Biochemist: The target is the Mesorhabditis trafficking protein particle complex subunit 2-like protein: MINPGNGALCISIVGKENARLWSGLSDDASRVVCEVELFAHVSLDIVDERATKATENYLGQVYSDHLYKCFAYVSSTGVKFVLVTDSKSQGLRDSEMRAIFKKLHHAYCNAISNPFYVVGQPIKSKHLTEAAKQIFAQ

The starting nanobody, numbered sequentially, is: QVQLVESGGGLVQAGGSLRLSCAASGFTKIPYLMAWYRQAPGKEREWVAAILIRRDETKYADSVKGRFTISRDNAKNTVYLQMNSLKPEDTAVYYCYVVRDGGYWGQGTQVTVSA

The two are predicted to dock like this:
Amino acid sequence: MINPGNGALCISIVGKENARLWSGLSDDASRVVCEVELFAHVSLDIVDERATKATENYLGQVYSDHLYKCFAYVSSTGVKFVLVTDSKSQGLRDSEMRAIFKKLHHAYCNAISNPFYVVGQPIKSKHLTEAAKQIFAQ
Amino acid sequence: QVQLVESGGGLVQAGGSLRLSCAASGFTKIPYLMAWYRQAPGKEREWVAAILIRRDETKYADSVKGRFTISRDNAKNTVYLQMNSLKPEDTAVYYCYVVRDGGYWGQGTQVTVSA
């Protein structure tokens, strides 16, 4: 049986000093959550190195092993968005991956527009949660 | 050329201790991650413990917390796994895993815990 999904397992949005601003896991990731989070932490260190030399916000695939891949986007304000996928899934074309990060960035911007939001604090947002669910379902 | 050589495996009784070593050579830059994985017969390889080098942070799988300790010797570029209070379910081949420009696996060392 071929898995038709995009293989998305984890979405993380982190801020200054890798403060956890928001994260979501697919249902498939629940049984491997520690491994996926470890992979994401390693990927964030690689993102920090690549972001210093980047010419655009979308960094593409920043790291992979035989189990997982990590794609990253860094906003102009330095907020890091990472998407971890299963390495064995069909995967997404470059344009589809860029659309995912655009959706996530837009939802993030809406979530922080609240005048009571304190920069650097965890985000509670139904909009982000729904965007992530749609990404995991694709 | 990158090389990872594990040592320290063996046969031990339940409740006993072993210390695994992984000597890493051939890296020109400091790795991001040094970790231990294990694979029991008929099971998938699973993560055990890791050091996130740049964060100087250790992490453990729930099944080994409080019993296993991961550590590192920067001068020797070696990572260790101290395994205490060993149980038969810890029986597996233990693999060293290091990440820099890619992920590198050692050949593995057998740990067998008898009742």

Structural biologist: All structures and outcomes here come from computational prediction and assessment of the interface, not from measurement.

Biochemist: What happens in the binder's CDR1 with asparagine in place of Tyr32 and valine in place of Leu33?

Structural biologist: Tyr32 lies against the target's Asp45, Ile46 and Glu49, hydrogen-bonding to Glu49, while Leu33 meets its Leu38 and Val42. The modelled interaction gets much weaker, with no reliable pose. Both replacements are smaller and may cover this helix poorly, but their effects can't be separated.

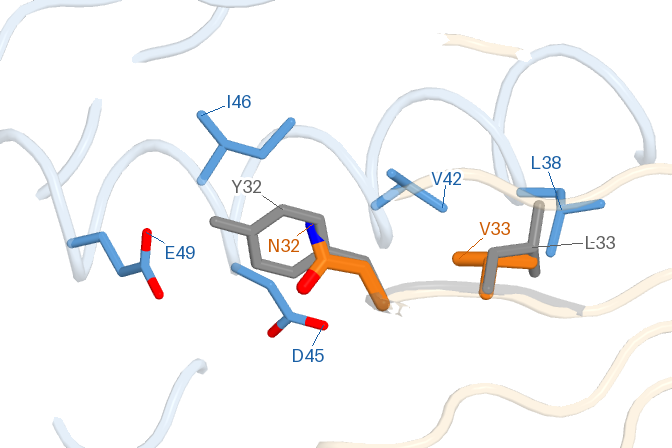
Asparagine and valine (orange) in place of Tyr32 and Leu33 (gray), overlaid on the earlier pose near target Leu38, Val42 and Glu49 (blue). Here and below, any dashes link polar atoms that lie close in one sampled model; the text follows the consensus of the predictions, so the two can differ.

Biochemist: And lysine in place of Arg55, in CDR2?

Structural biologist: Arg55 touches the target's Asn18 and forms a salt bridge with its Asp45. This mutation is expected to reduce affinity, and the pose is uncertain. Lysine keeps the charge, so arginine's reach or broad guanidinium group probably matters.

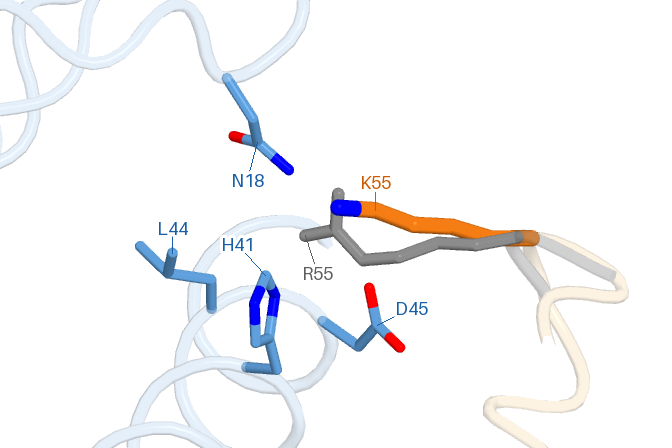
Lysine in place of Arg55, near target Asn18 and Asp45.

Biochemist: What about methionine in place of Tyr32?

Structural biologist: That removes the ring beside the target's Ile46 and the hydroxyl bonded to its Glu49. The modelled interaction weakens, leaving no dependable pose. Hydrophobic bulk alone seems insufficient.

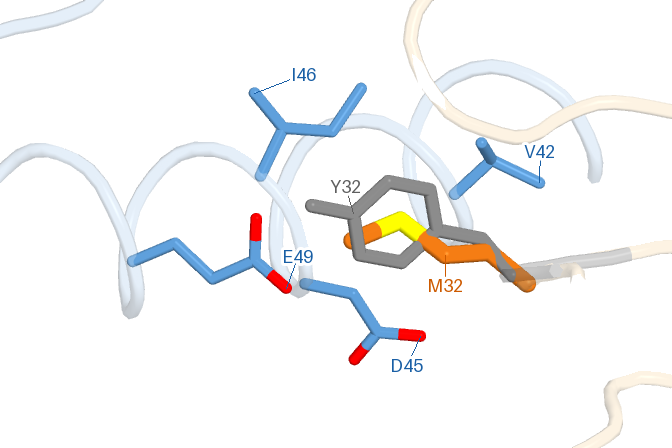
Methionine in place of Tyr32, near target Ile46 and Glu49.

Biochemist: In CDR3, how does glutamine in place of Val99 fare?

Structural biologist: Val99 rests against the target's Tyr63. Predicted affinity falls, and the binder's placement is unclear. A longer, polar side chain may suit that aromatic surface less well.

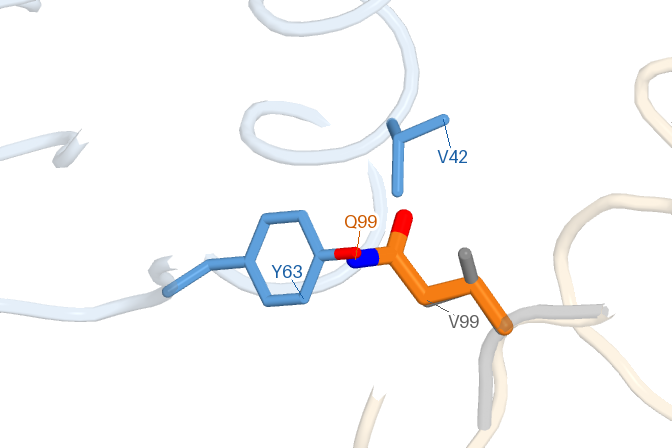
Glutamine in place of Val99, overlaid on the earlier pose near target Val42 and Tyr63.

Biochemist: Suppose we have isoleucine in place of Ala50?

Structural biologist: Ala50, in CDR2, contacts the target's Leu38. I expect greatly reduced affinity. No convincing pose emerges, but the larger, branched side chain plausibly crowds that leucine.

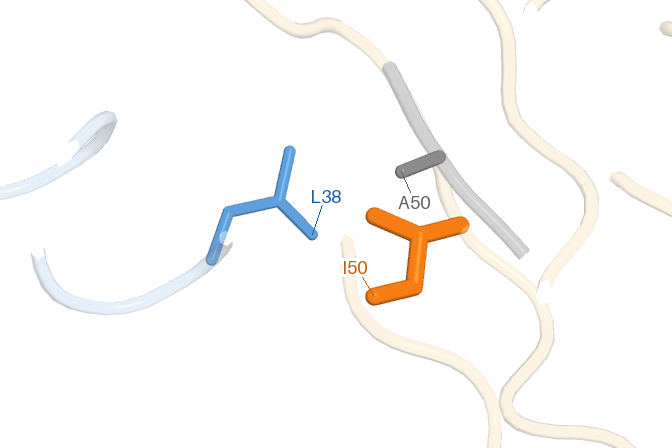
Isoleucine in place of Ala50, near target Leu38.

Biochemist: What of lysine in place of both Arg55 and Gly103?

Structural biologist: Arg55 pairs with the target's Asp45, while Gly103, in CDR3, just grazes its Tyr63. The modelled interaction becomes far weaker, without a trustworthy pose. The loss exceeds that with Lys55 alone, suggesting that Lys103 adds a penalty, perhaps through crowding.

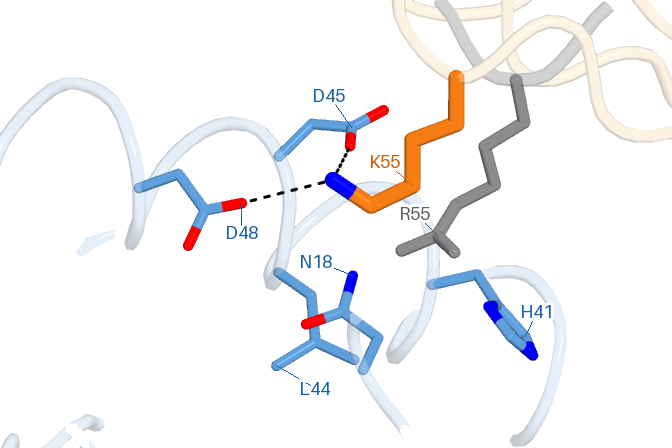
Lysine in place of Arg55, near target His41 and Asp45.

Biochemist: And serine in place of Tyr97?

Structural biologist: This CDR3 tyrosine hydrogen-bonds to the target's Tyr63. The mutation is expected to enhance affinity, so this mutant becomes the current lead. Ser97 makes no lasting target contact, and the binder's Arg55 leaves the target's Asn18. However, the binder's Leu33 and Val99 now reach the target's Phe39, and framework Tyr37 hydrogen-bonds to the target's Glu35. The nanobody may be settling into a better fit.

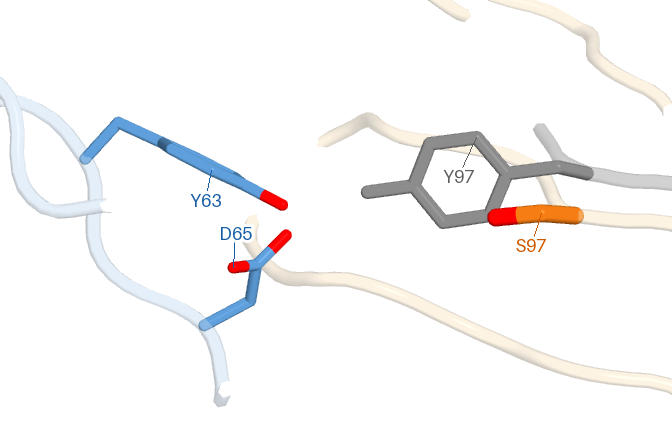
Serine in place of Tyr97, near target Tyr63 and Asp65.

Biochemist: With Ser97 kept, what does glutamine in place of Arg54 do?

Structural biologist: Arg54, in CDR2, lies against the target's Asp45 and forms a salt bridge with its Glu49. Predicted affinity drops sharply, and the pose is unresolved. Neutral glutamine cannot make that bridge, a likely cause.

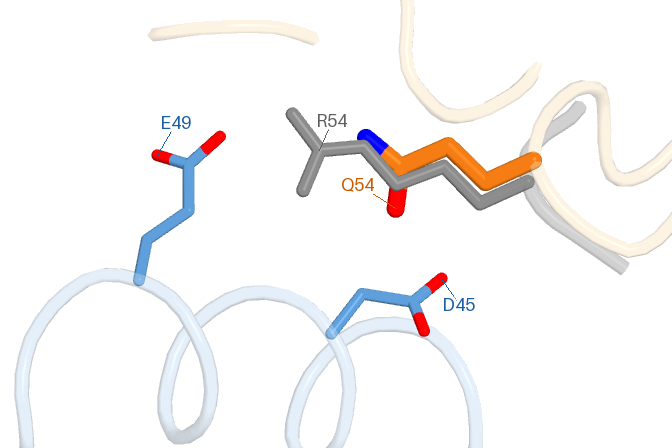
Glutamine in place of Arg54, overlaid on the earlier pose near target Asp45 and Glu49.

Biochemist: How about serine in place of Gly102?

Structural biologist: This CDR3 glycine only brushes the target's Tyr63. The modelled interaction is essentially unchanged, so the current lead stays. Ser102 skims the target's Tyr63 and Ser64, while the binder's Val99 loses contact with the target's Phe39. This peripheral position seems to tolerate a small side chain.

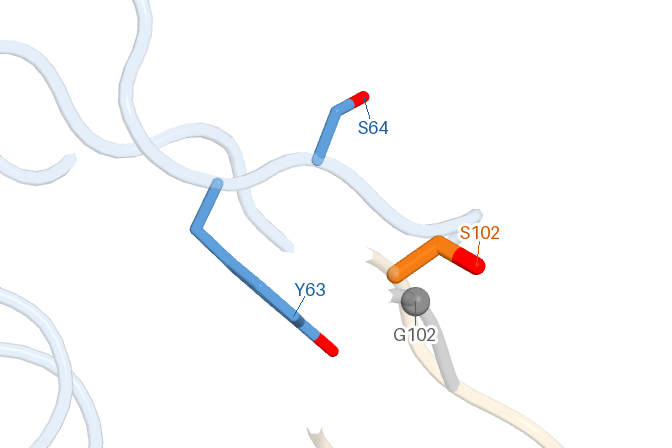
Serine in place of Gly102, near target Tyr63 and Ser64.

Biochemist: And valine in place of Tyr32?

Structural biologist: Tyr32 still covers the target's Asp45 and Ile46 and hydrogen-bonds to its Glu49. A much weaker modelled interaction results, with no credible pose. Like methionine, valine lacks both ring and hydroxyl, and its shortness may cost further packing.

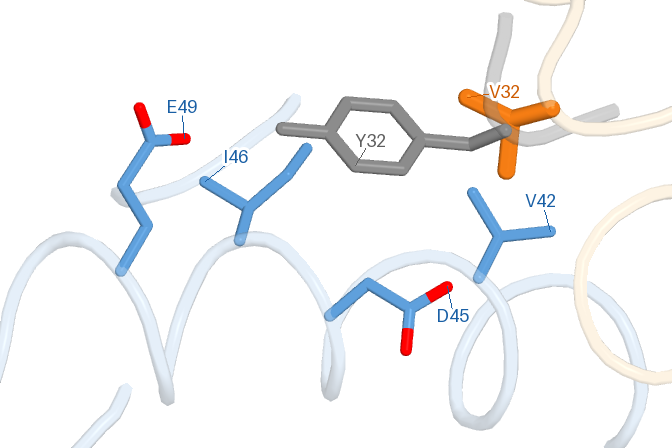
Valine in place of Tyr32, near target Ile46 and Glu49.

Biochemist: What comes of lysine in place of Arg54 with histidine in place of Gly103?

Structural biologist: Arg54 bridges to the target's Glu49, and Gly103 lightly touches its Tyr63 and Asp65. The pair is expected to reduce affinity severely, and the pose is doubtful. Lysine may bridge poorly, or histidine may crowd the loop, but this mutant can't distinguish them.

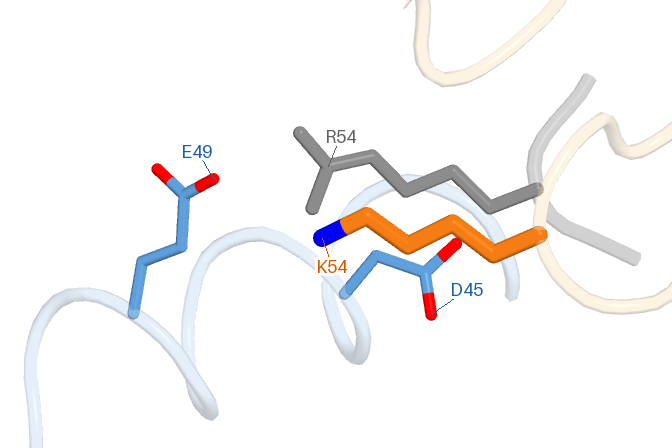
Lysine in place of Arg54, near target Asp45 and Glu49.

Biochemist: What about glycine in place of Ala50?

Structural biologist: That takes away the methyl group against the target's Leu38. The modelled interaction gets stronger, making this the current lead. Gly50 scarcely contacts Leu38, while the backbone of the binder's Gly103 gains a hydrogen bond to the target's Tyr63. Given the isoleucine result, I infer that leaving room for Leu38 helps the surfaces fit together.

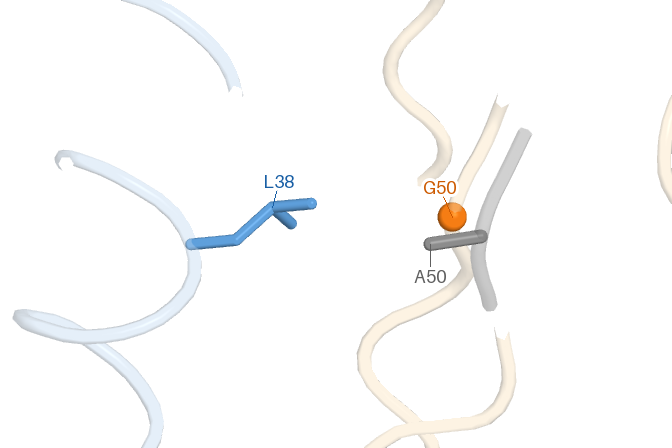
Glycine in place of Ala50, near target Leu38.

Biochemist: Carrying Gly50 and Ser97, how does leucine in place of Arg54 do?

Structural biologist: Arg54 still meets the target's Asp45 and pairs with its Glu49. Expected affinity is far lower, and no firm pose appears. Leucine probably leaves those acids without a suitable partner.

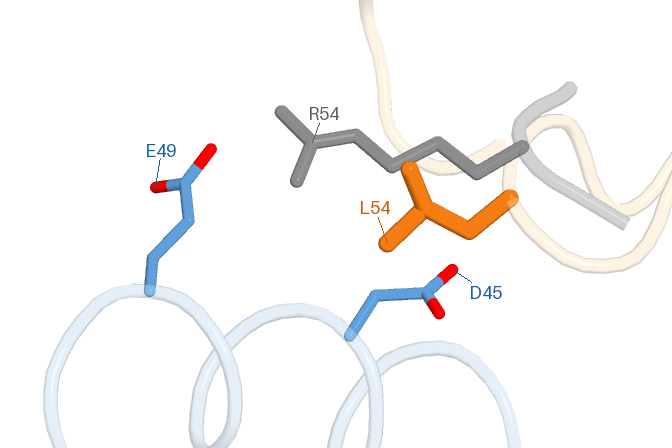
Leucine in place of Arg54, overlaid on the earlier pose near target Asp45 and Glu49.

Biochemist: And threonine in place of Arg54?

Structural biologist: The same contacts are at stake. The modelled interaction weakens greatly, again without a reliable pose. Threonine is short and uncharged, and the substitutions here together suggest a need for arginine's length and charged tip.

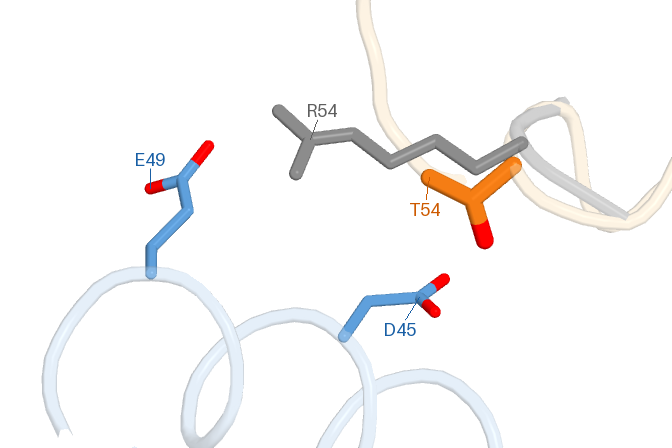
Threonine in place of Arg54, overlaid on the earlier pose near target Asp45 and Glu49.

Biochemist: What happens with serine in place of Lys29, in CDR1, and tyrosine in place of Ser97?

Structural biologist: Neither existing residue touches the target consistently. Together the mutations are expected to enhance affinity, and this becomes the current lead. Ser29 also makes no persistent contact, but Tyr97 now lies against the target's Phe39 and Leu67 and hydrogen-bonds to its Asp65, whereas it originally bonded to Tyr63. Perhaps the ring fits differently with Gly50 or Ser29 present, which would explain why removing it helped earlier. Neither mutation can take the credit alone.

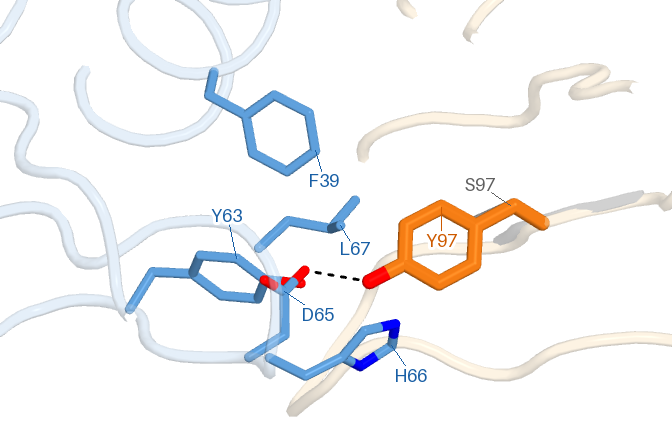
Tyrosine in place of Ser97, near target Phe39, Asp65 and Leu67.

Biochemist: On that background, what about isoleucine in place of Arg55?

Structural biologist: Arg55 rests on the target's His41 and forms a salt bridge with its Asp45. The modelled interaction gets considerably weaker. Ile55 hardly reaches His41, and the binder's Arg54 also loses its bridge to the target's Glu49. A new bridge from the binder's Lys59 to the target's Glu37 apparently cannot compensate. Arg55 may help position its neighbor as well as pairing with Asp45.

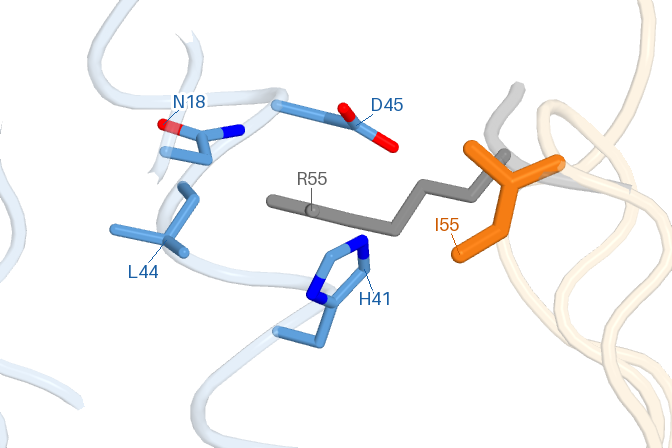
Isoleucine in place of Arg55, near target His41 and Asp45.

Biochemist: Which design comes out best overall?

Structural biologist: The one with serine in place of Lys29 and glycine in place of Ala50, with Tyr97 restored. Its interface is confidently predicted, and its modelled interaction is much stronger than the starting design's.

Its sequence is: QVQLVESGGGLVQAGGSLRLSCAASGFTSIPYLMAWYRQAPGKEREWVAGILIRRDETKYADSVKGRFTISRDNAKNTVYLQMNSLKPEDTAVYYCYVVRDGGYWGQGTQVTVSA

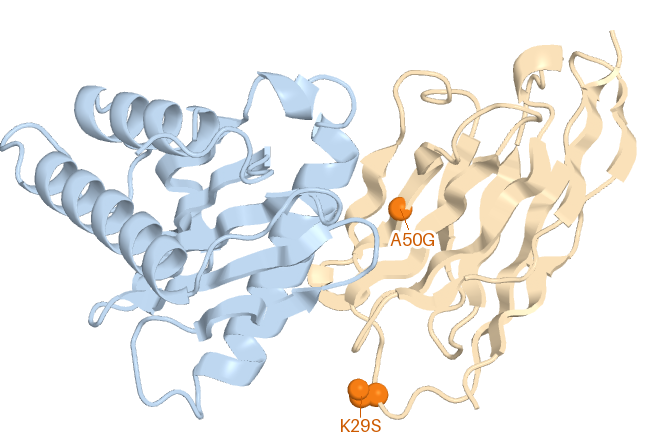
The final complex, with the target pale blue, the binder pale orange and the changed residues as orange spheres.

Biochemist: So what does this target want from a binder?

Structural biologist: The predictions favor arginines at binder positions 54 and 55, facing the target's acidic Glu49 and Asp45, with the binder's Arg100 also bridging to Glu49. At position 32 they favor tyrosine, whose ring covers the helix while its hydroxyl bonds to Glu49.

The target's hydrophobic Leu38, Phe39 and Val42 are met by the binder's Leu33, Trp47, Leu52 and Val99, with glycine preferred at position 50. Hydrogen bonds join the binder's Tyr37 to the target's Glu35, and the binder's Gly103 backbone to the target's Tyr63. Tyrosine at position 97 appears useful when it can reach the target's Phe39, Asp65 and Leu67.

The predictions argue against replacing Tyr32, Arg54 or Arg55, even with lysine at 55, and against bulk at 50, glutamine at 99 and probably large side chains at 103.